Student: The target is a single-stranded DNA-binding protein from Actinomycetota: MSTINSVAISGNLVDNAVLRSTKNGTMVLNFTVAVTERVKGADGAFAERPSYIDCAVFGRRADALSRYLTKGTLAMVQGHLRQLTYTDRQGQRRSKVEVMVEEIDWRTRRQGDAATAA

The starting binder is an antibody Fv: VH: EVQLVQSGAEVKKPGESLKISCKGSGYDFELFEIGWVRQMPGKGLEWMGIIEPGNSDTRYSPSFQGQVTISADKSITTAYLQWSSLKASDTAMYYCARTQGYNIYNWFALWGQGTLVTVSS VL: DIVMTQTPLSSPVTLGQPASISCRSSQSLEYEGLWDKLSWLQQRPGQPPRLLIYEASNRASGVPDRFSGSGAGTDFTLKISRVEAEDVGVYYCMQDLKYPYTFGGGTKVEIK

The predicted pose of the binder on its target:
Amino acid sequence: MSTINSVAISGNLVDNAVLRSTKNGTMVLNFTVAVTERVKGADGAFAERPSYIDCAVFGRRADALSRYLTKGTLAMVQGHLRQLTYTDRQGQRRSKVEVMVEEIDWRTRRQGDAATAA
Amino acid sequence: EVQLVQSGAEVKKPGESLKISCKGSGYDFELFEIGWVRQMPGKGLEWMGIIEPGNSDTRYSPSFQGQVTISADKSITTAYLQWSSLKASDTAMYYCARTQGYNIYNWFALWGQGTLVTVSS
Amino acid sequence: DIVMTQTPLSSPVTLGQPASISCRSSQSLEYEGLWDKLSWLQQRPGQPPRLLIYEASNRASGVPDRFSGSGAGTDFTLKISRVEAEDVGVYYCMQDLKYPYTFGGGTKVEIK
Repeated sequence: MSTINSVAISGNLVDNAVLRSTKNGTMVLNFTVAVTERVKGADGAFAERPSYIDCAVFGRRADALSRYLTKGTLAMVQGHLRQLTYTDRQGQRRSKVEVMVEEIDWRTRRQGDAATAA
Repeated sequence: EVQLVQSGAEVKKPGESLKISCKGSGYDFELFEIGWVRQMPGKGLEWMGIIEPGNSDTRYSPSFQGQVTISADKSITTAYLQWSSLKASDTAMYYCARTQGYNIYNWFALWGQGTLVTVSS
Repeated sequence: DIVMTQTPLSSPVTLGQPASISCRSSQSLEYEGLWDKLSWLQQRPGQPPRLLIYEASNRASGVPDRFSGSGAGTDFTLKISRVEAEDVGVYYCMQDLKYPYTFGGGTKVEIK
């Protein structure tokens, strides 16, 4: 039986995407999207609070995308969540969740312009 | 522009305290780690330790544990390296360096210009 | 601690000729079966270190393609296909697999 696992998010890249090549030559593109929500504070005023969502793109399109996915780029991502386990630098097993990107679109803004839709 | 700018050269006497700084700019300071590296005159590079500015989690090389304090003030996007009592053997160039990210993205992609510390009688 | 051993200590090279620098680690730098956690740094005279190669073979942004990294596990190589005058300096390997992070002793590249 399949389960429901679907994510659609948009937001701005916090820094340039990182292109990596595995030992087998598989390209991986990693980036983080700032997804902003408006939260009503104790004083009744709204504030914006970012959530930082890690994303990964695999395969040949990772290489192609790397030059477009730069700091501040507005990314619109559709995919699914994947839990990863990894060994931290102290040898402990840790876990994190990231978006496995299936579909992505983007709009490049001028440097330093990181407008985010409310 | 993304950069790390370190405080200026210091000339000190043994026994004095010192706090040198590394200011990060052009990026979200809390999302990246800052490490400190010592280079003694004419010698190679030594990793001293690293800090996660977002939660102040700090790790030291065993050679420097208890010898220095690494800290950060995220409100002014600045990391610090501090001695309570300097020794002549602390004479060195000190670099700060930023990682590419947390966890597995931990190579030092960005380096400060260095701070020369001279400790002599 | 992971010990990083570089050879040679000094590499005098004729301008335009290749240079090759070796780095050996006391333990495998393989991470999760996919990456080797080894970086190469360049330090020109009087300057801070600069990242050349990350994860054994990935060239950092702005680094000329005459620089290449290879190797896996415990044995790694940095190659400069045609040495230029600006390549004079000391080259370090560094592991970032686990704490404490450690550097090789450095290899001085100079024009003879």

How does it sit?

Tutor: HC and LC mark heavy- and light-chain residues, unmarked residues are the target's, and numbering runs sequentially along each chain. The heavy chain covers Val14, Asp15, Val18 and Tyr52, while the light chain's first loop reaches Thr22, Lys23, Thr87 and Arg93. Both chains gather around Arg20 and Arg89. All structures and binding outcomes here are in silico predictions, not measurements.

Student: What does LC p.Leu34Met do?

Tutor: Predicted binding is essentially unchanged, so the start remains the working design. Either residue rests against Thr22 and hydrogen-bonds to Lys23 backbone to backbone, a link that needs no particular side chain.

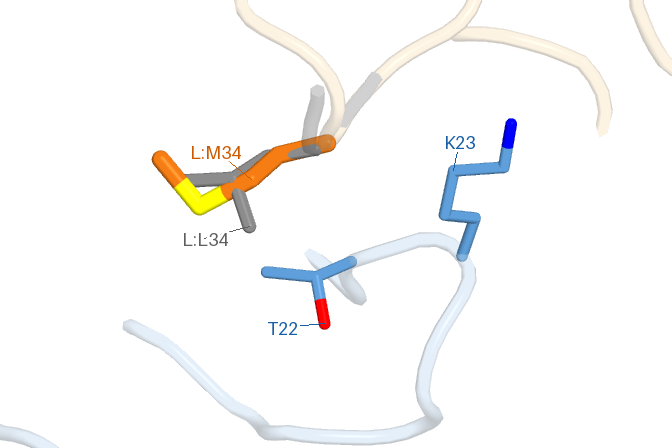
LC p.Leu34Met beside Thr22 and Lys23, with the old side chain gray, the new one orange and target residues blue. Each close-up shows one of several predicted models, with close polar atoms joined by dashes; only those that persist from model to model count as bonds in the text.

Student: And LC p.Trp35Arg?

Tutor: That design is expected to be a much weaker binder. The tryptophan lies against Arg20 and Thr22, whereas the variant has no reliable pose. Replacing a broad ring with a positive charge beside Arg20 probably costs packing and adds repulsion.

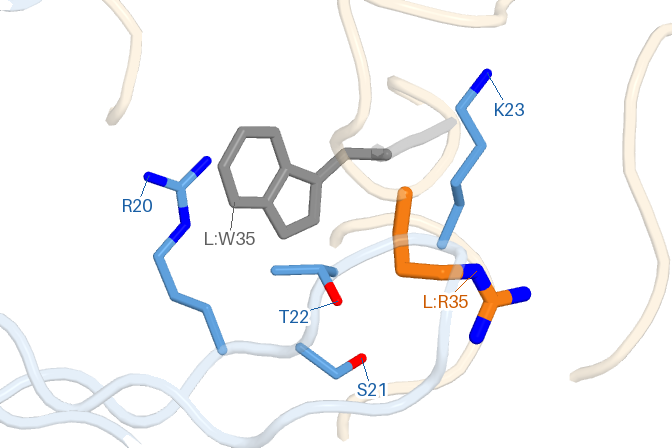
LC p.Trp35Arg with the target stretch from Arg20 to Lys23.

Student: What about HC p.Arg98Asn with LC p.Asp96Ser?

Tutor: It comes out far behind and cannot be placed with confidence. HC Arg98 forms a salt bridge with Asp15 that neutral asparagine cannot replace, while LC Asp96 only grazes Arg89. The bridge is the likelier loss, though neither mutation is isolated.

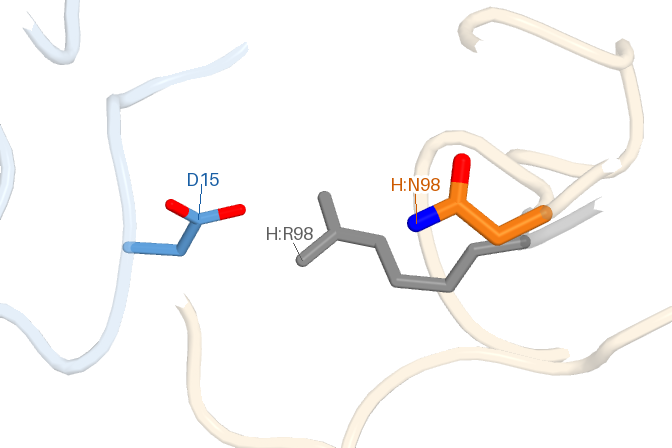
HC p.Arg98Asn beside target Asp15.

Student: How does HC p.Leu31Phe with HC p.Arg59Ser fare?

Tutor: It comes out about level and is not kept. Phenylalanine covers Val14 and Tyr52 as leucine does, and serine hydrogen-bonds to Gln90 where arginine leans on it. HC Asn103 loses its hydrogen bond to Tyr86, with no evident net cost.

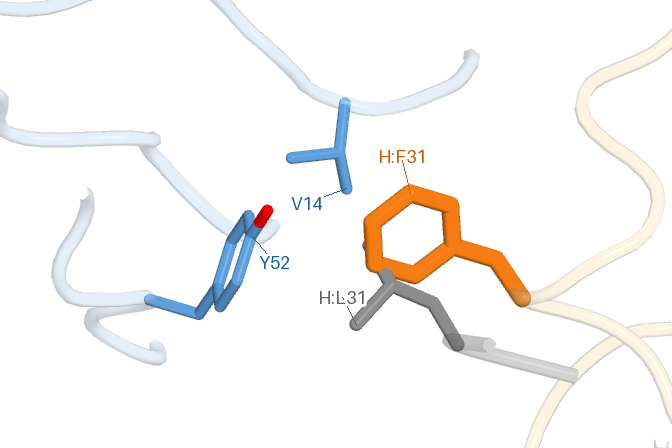
HC p.Leu31Phe beside target Val14 and Tyr52.

Student: And LC p.Tyr31His?

Tutor: Predicted binding is much stronger, and this becomes the working design. Histidine keeps the hydrogen bond to the Thr87 backbone but gives up tyrosine's packing there. Meanwhile LC Glu32 settles against Tyr86, and hydrogen bonds form from HC Arg59 to Gln90 and HC Asn106 to Arg89. The smaller polar ring may let its surroundings fit better.

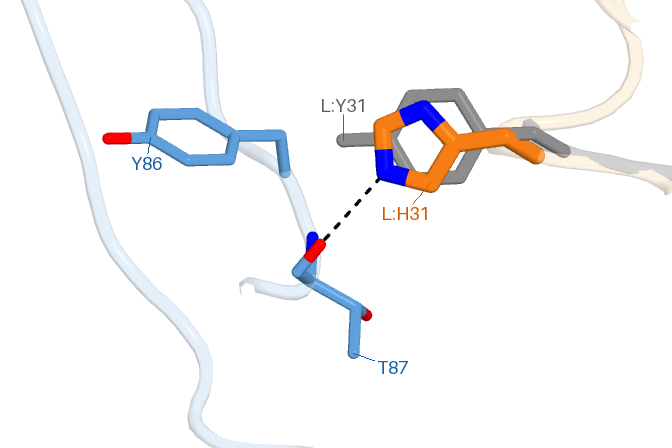
LC p.Tyr31His beside target Tyr86 and Thr87.

Student: What happens with HC p.Arg98Asn and LC p.Trp35Tyr?

Tutor: They are predicted to weaken binding greatly. Tyrosine still touches Arg20 and Thr22, but the Asp15 salt bridge disappears, as do those from HC Glu33 and HC Glu52 to Arg89. Both designs lacking HC Arg98 fall far behind, which suggests it matters, although each carries another mutation.

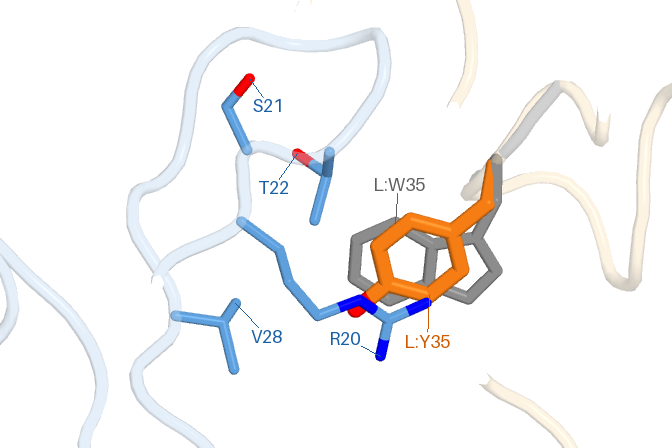
LC p.Trp35Tyr among target Arg20, Ser21, Thr22 and Val28.

Student: And HC p.Ile104Arg with LC p.Glu32Ile?

Tutor: Predicted binding is much weaker. LC Ile32 still touches Tyr86 but cannot make glutamate's hydrogen bonds to Thr87 or its salt bridge with Arg93. HC Arg104 trades Tyr86 packing for a bridge to Glu98, and lands near positive Arg20 and Lys96. Either mutation could be costly.

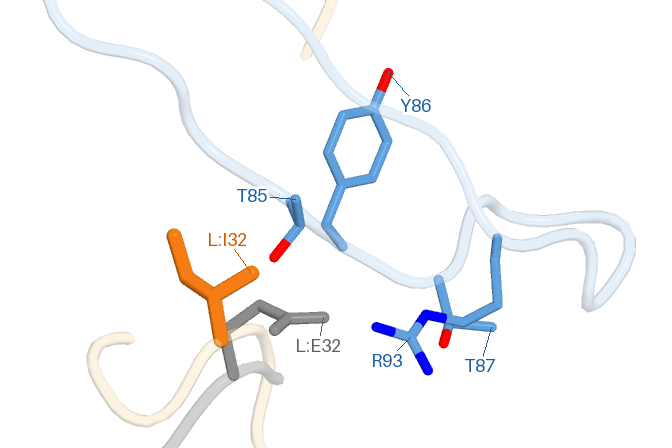
LC p.Glu32Ile with target Thr85, Tyr86, Thr87 and Arg93.

Student: What about HC p.Ile104Val with LC p.Glu32Gln?

Tutor: This also comes out far behind. Valine preserves the Tyr86 contact. Glutamine bonds to the Thr85 backbone instead of holding Thr87 and Arg93, and LC His31 loses its Thr87 bond. Together, the two designs suggest that LC Glu32's carboxylate anchors this region.

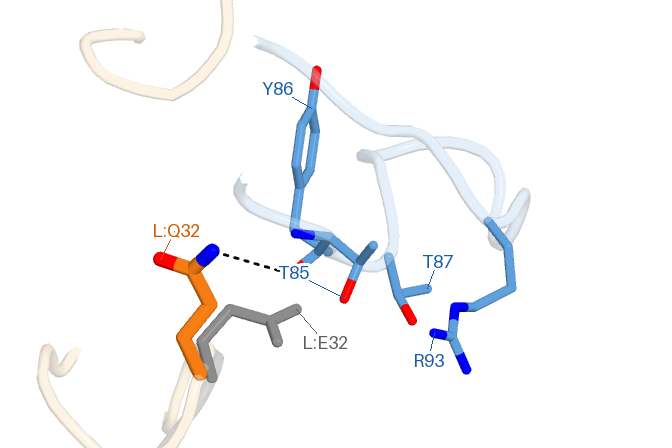
LC p.Glu32Gln with target Thr85, Tyr86, Thr87 and Arg93.

Student: How about HC p.Tyr27Trp with LC p.His31Leu?

Tutor: That is expected to be a weaker binder. Either ring at HC 27 only skims the target. Leucine's side chain cannot hydrogen-bond to the Thr87 backbone, and the HC Asn106 bond to Arg89 goes too, so losing histidine seems the likelier cause.

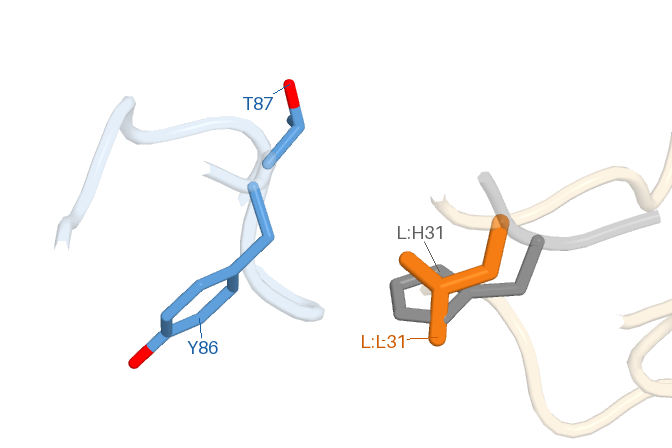
LC p.His31Leu beside target Tyr86 and Thr87.

Student: And LC p.Asn58Tyr with LC p.Tyr101Thr?

Tutor: The pair is predicted to weaken binding sharply. LC Tyr58 retains asparagine's contacts with Arg20 and Ser21 and adds a hydrogen bond to Ser21. However, the short LC Thr101 loses tyrosine's packing and hydrogen bond with Arg89, and salt bridges to Arg89 and Lys23 vanish elsewhere. Those losses plausibly outweigh the gain.

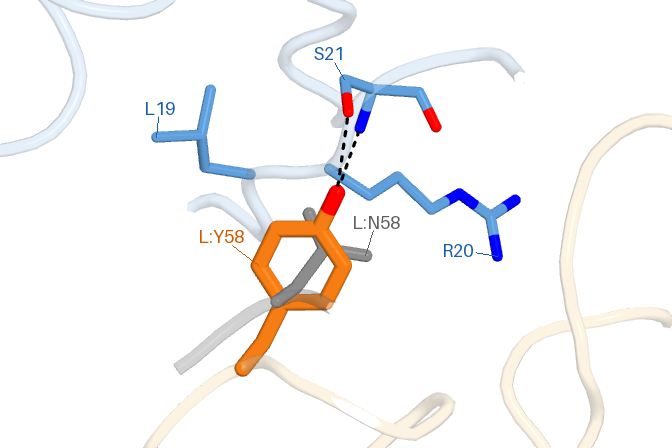
LC p.Asn58Tyr beside target Leu19, Arg20 and Ser21.

Student: What do HC p.Asn103Asp and LC p.Glu30Asp do?

Tutor: They come out ahead in the prediction, and both join the working design. Where asparagine makes only glancing contacts, HC Asp103 forms a salt bridge with Arg89 and both touches and hydrogen-bonds to Tyr86. LC Asp30 keeps the bridge to Lys23. The new charge pair may explain the gain, but the mutations are not separated.

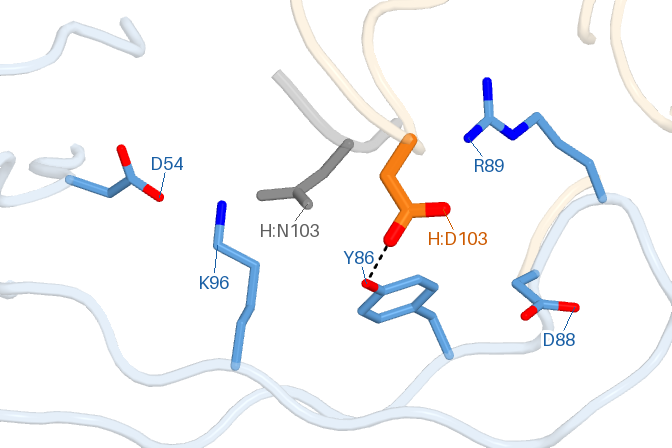
HC p.Asn103Asp among target Asp54, Tyr86, Asp88, Arg89 and Lys96.

Student: And LC p.Asp36Leu?

Tutor: Predicted binding is far weaker, and no dependable pose emerges. The aspartate pairs with Lys23, so leucine presumably strips that lysine of a needed charge partner.

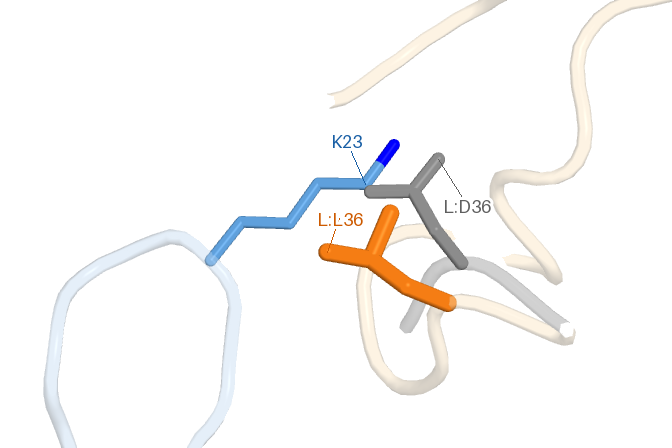
LC p.Asp36Leu, laid onto the earlier design's pose, beside target Lys23.

Student: What about LC p.Glu55Asn with LC p.Leu97Pro?

Tutor: It is expected to be a much weaker binder, again with uncertain placement. Asparagine removes the charge that pairs with Arg20. LC Leu97 hardly meets Asp88 and Arg89, but proline might distort its loop. Their shares are unknown.

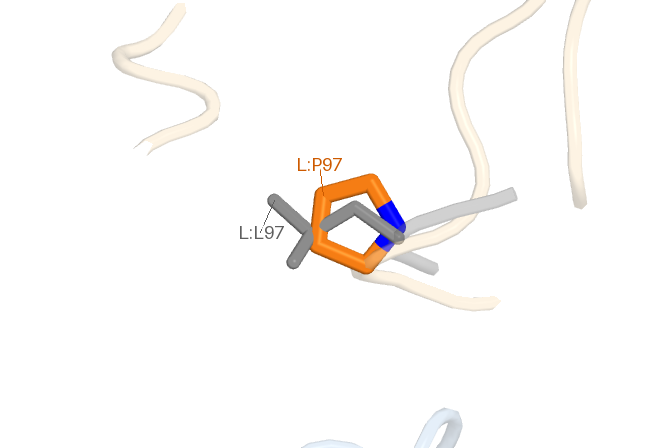
LC p.Leu97Pro, with no target residue near enough to draw.

Student: And HC p.Tyr27Arg with LC p.Asn58Val?

Tutor: That comes out far behind. Valine drops the hydrogen bond to the Ser21 backbone. HC Arg27 finds no lasting contact where tyrosine brushes Lys71, and its neighbours HC Gly26 and HC Asp28 lose their bonds to Lys71 and Tyr52, perhaps because the loop shifts.

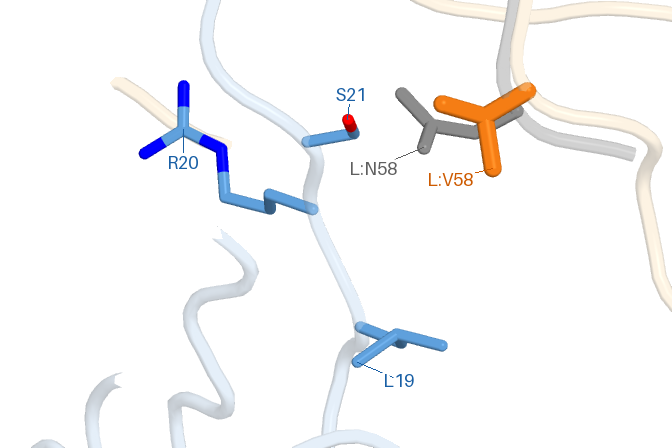
LC p.Asn58Val beside target Leu19, Arg20 and Ser21.

Student: How does HC p.Tyr102Arg with HC p.Tyr105Leu fare?

Tutor: The pair is predicted to strengthen binding, and both are kept. HC Tyr102 has no stable contact, whereas arginine lies against Thr32 and forms a salt bridge with Asp54. HC Leu105 gives up Asn30, keeps Arg20 and adds nonpolar Val18. HC Asp103 leaves Tyr86 and pairs with Lys96, though it nears negative Asp54. Better charge pairing, better packing or both may be responsible.

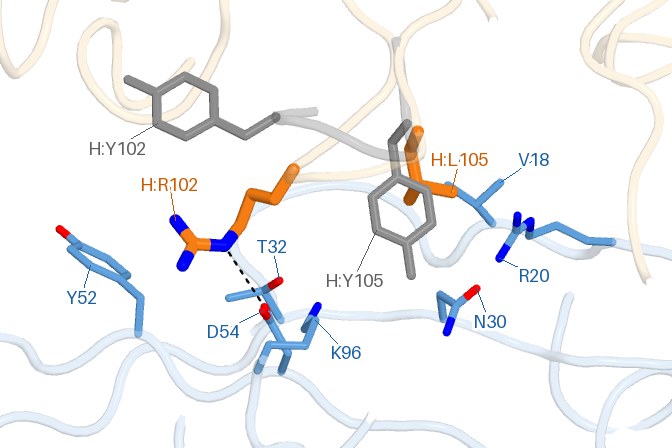
HC p.Tyr102Arg and HC p.Tyr105Leu among target residues including Val18, Arg20, Thr32 and Asp54.

Student: Which design is best overall?

Tutor: The one carrying LC p.Tyr31His, LC p.Glu30Asp, HC p.Asn103Asp, HC p.Tyr102Arg and HC p.Tyr105Leu. It is expected to be a much stronger binder than the start, with a confidently modelled interface.

Its sequence is: VH: EVQLVQSGAEVKKPGESLKISCKGSGYDFELFEIGWVRQMPGKGLEWMGIIEPGNSDTRYSPSFQGQVTISADKSITTAYLQWSSLKASDTAMYYCARTQGRDILNWFALWGQGTLVTVSS VL: DIVMTQTPLSSPVTLGQPASISCRSSQSLDHEGLWDKLSWLQQRPGQPPRLLIYEASNRASGVPDRFSGSGAGTDFTLKISRVEAEDVGVYYCMQDLKYPYTFGGGTKVEIK

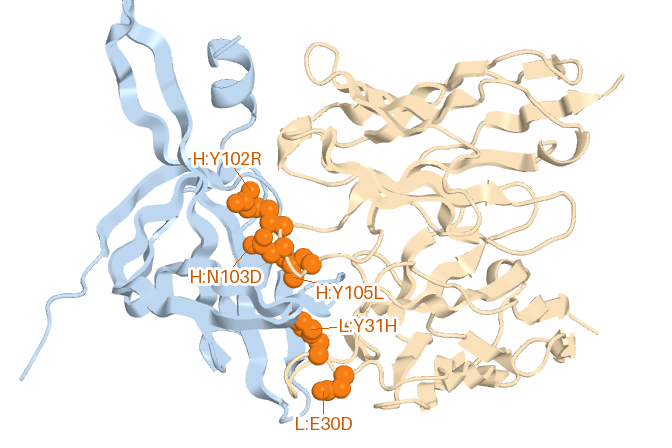
The final complex, with the target pale blue, the binder pale orange and side chains that differ from the start as orange spheres.

Student: So what does this target want from a binder?

Tutor: The predictions favor matched charges. Acids at LC 30 and 36 face Lys23, and those at LC 32, LC 55, HC 33 and HC 103 face Arg93, Arg20, Arg89 and Lys96 respectively. Arginines at HC 98 and 102 meet Asp15 and Asp54.

They also favor aromatic rings at LC 35 against Arg20 and LC 101 against Arg89, a compact hydrogen-bonding histidine at LC 31 for Thr87, and nonpolar side chains at HC 104 and 105. LC 34 and HC 31 appear to tolerate similar hydrophobic residues.

They argue against neutralizing salt bridges, adding positive charge near Arg20, or removing polar groups that bond to the target's backbone. Preferences drawn from paired mutations remain tentative.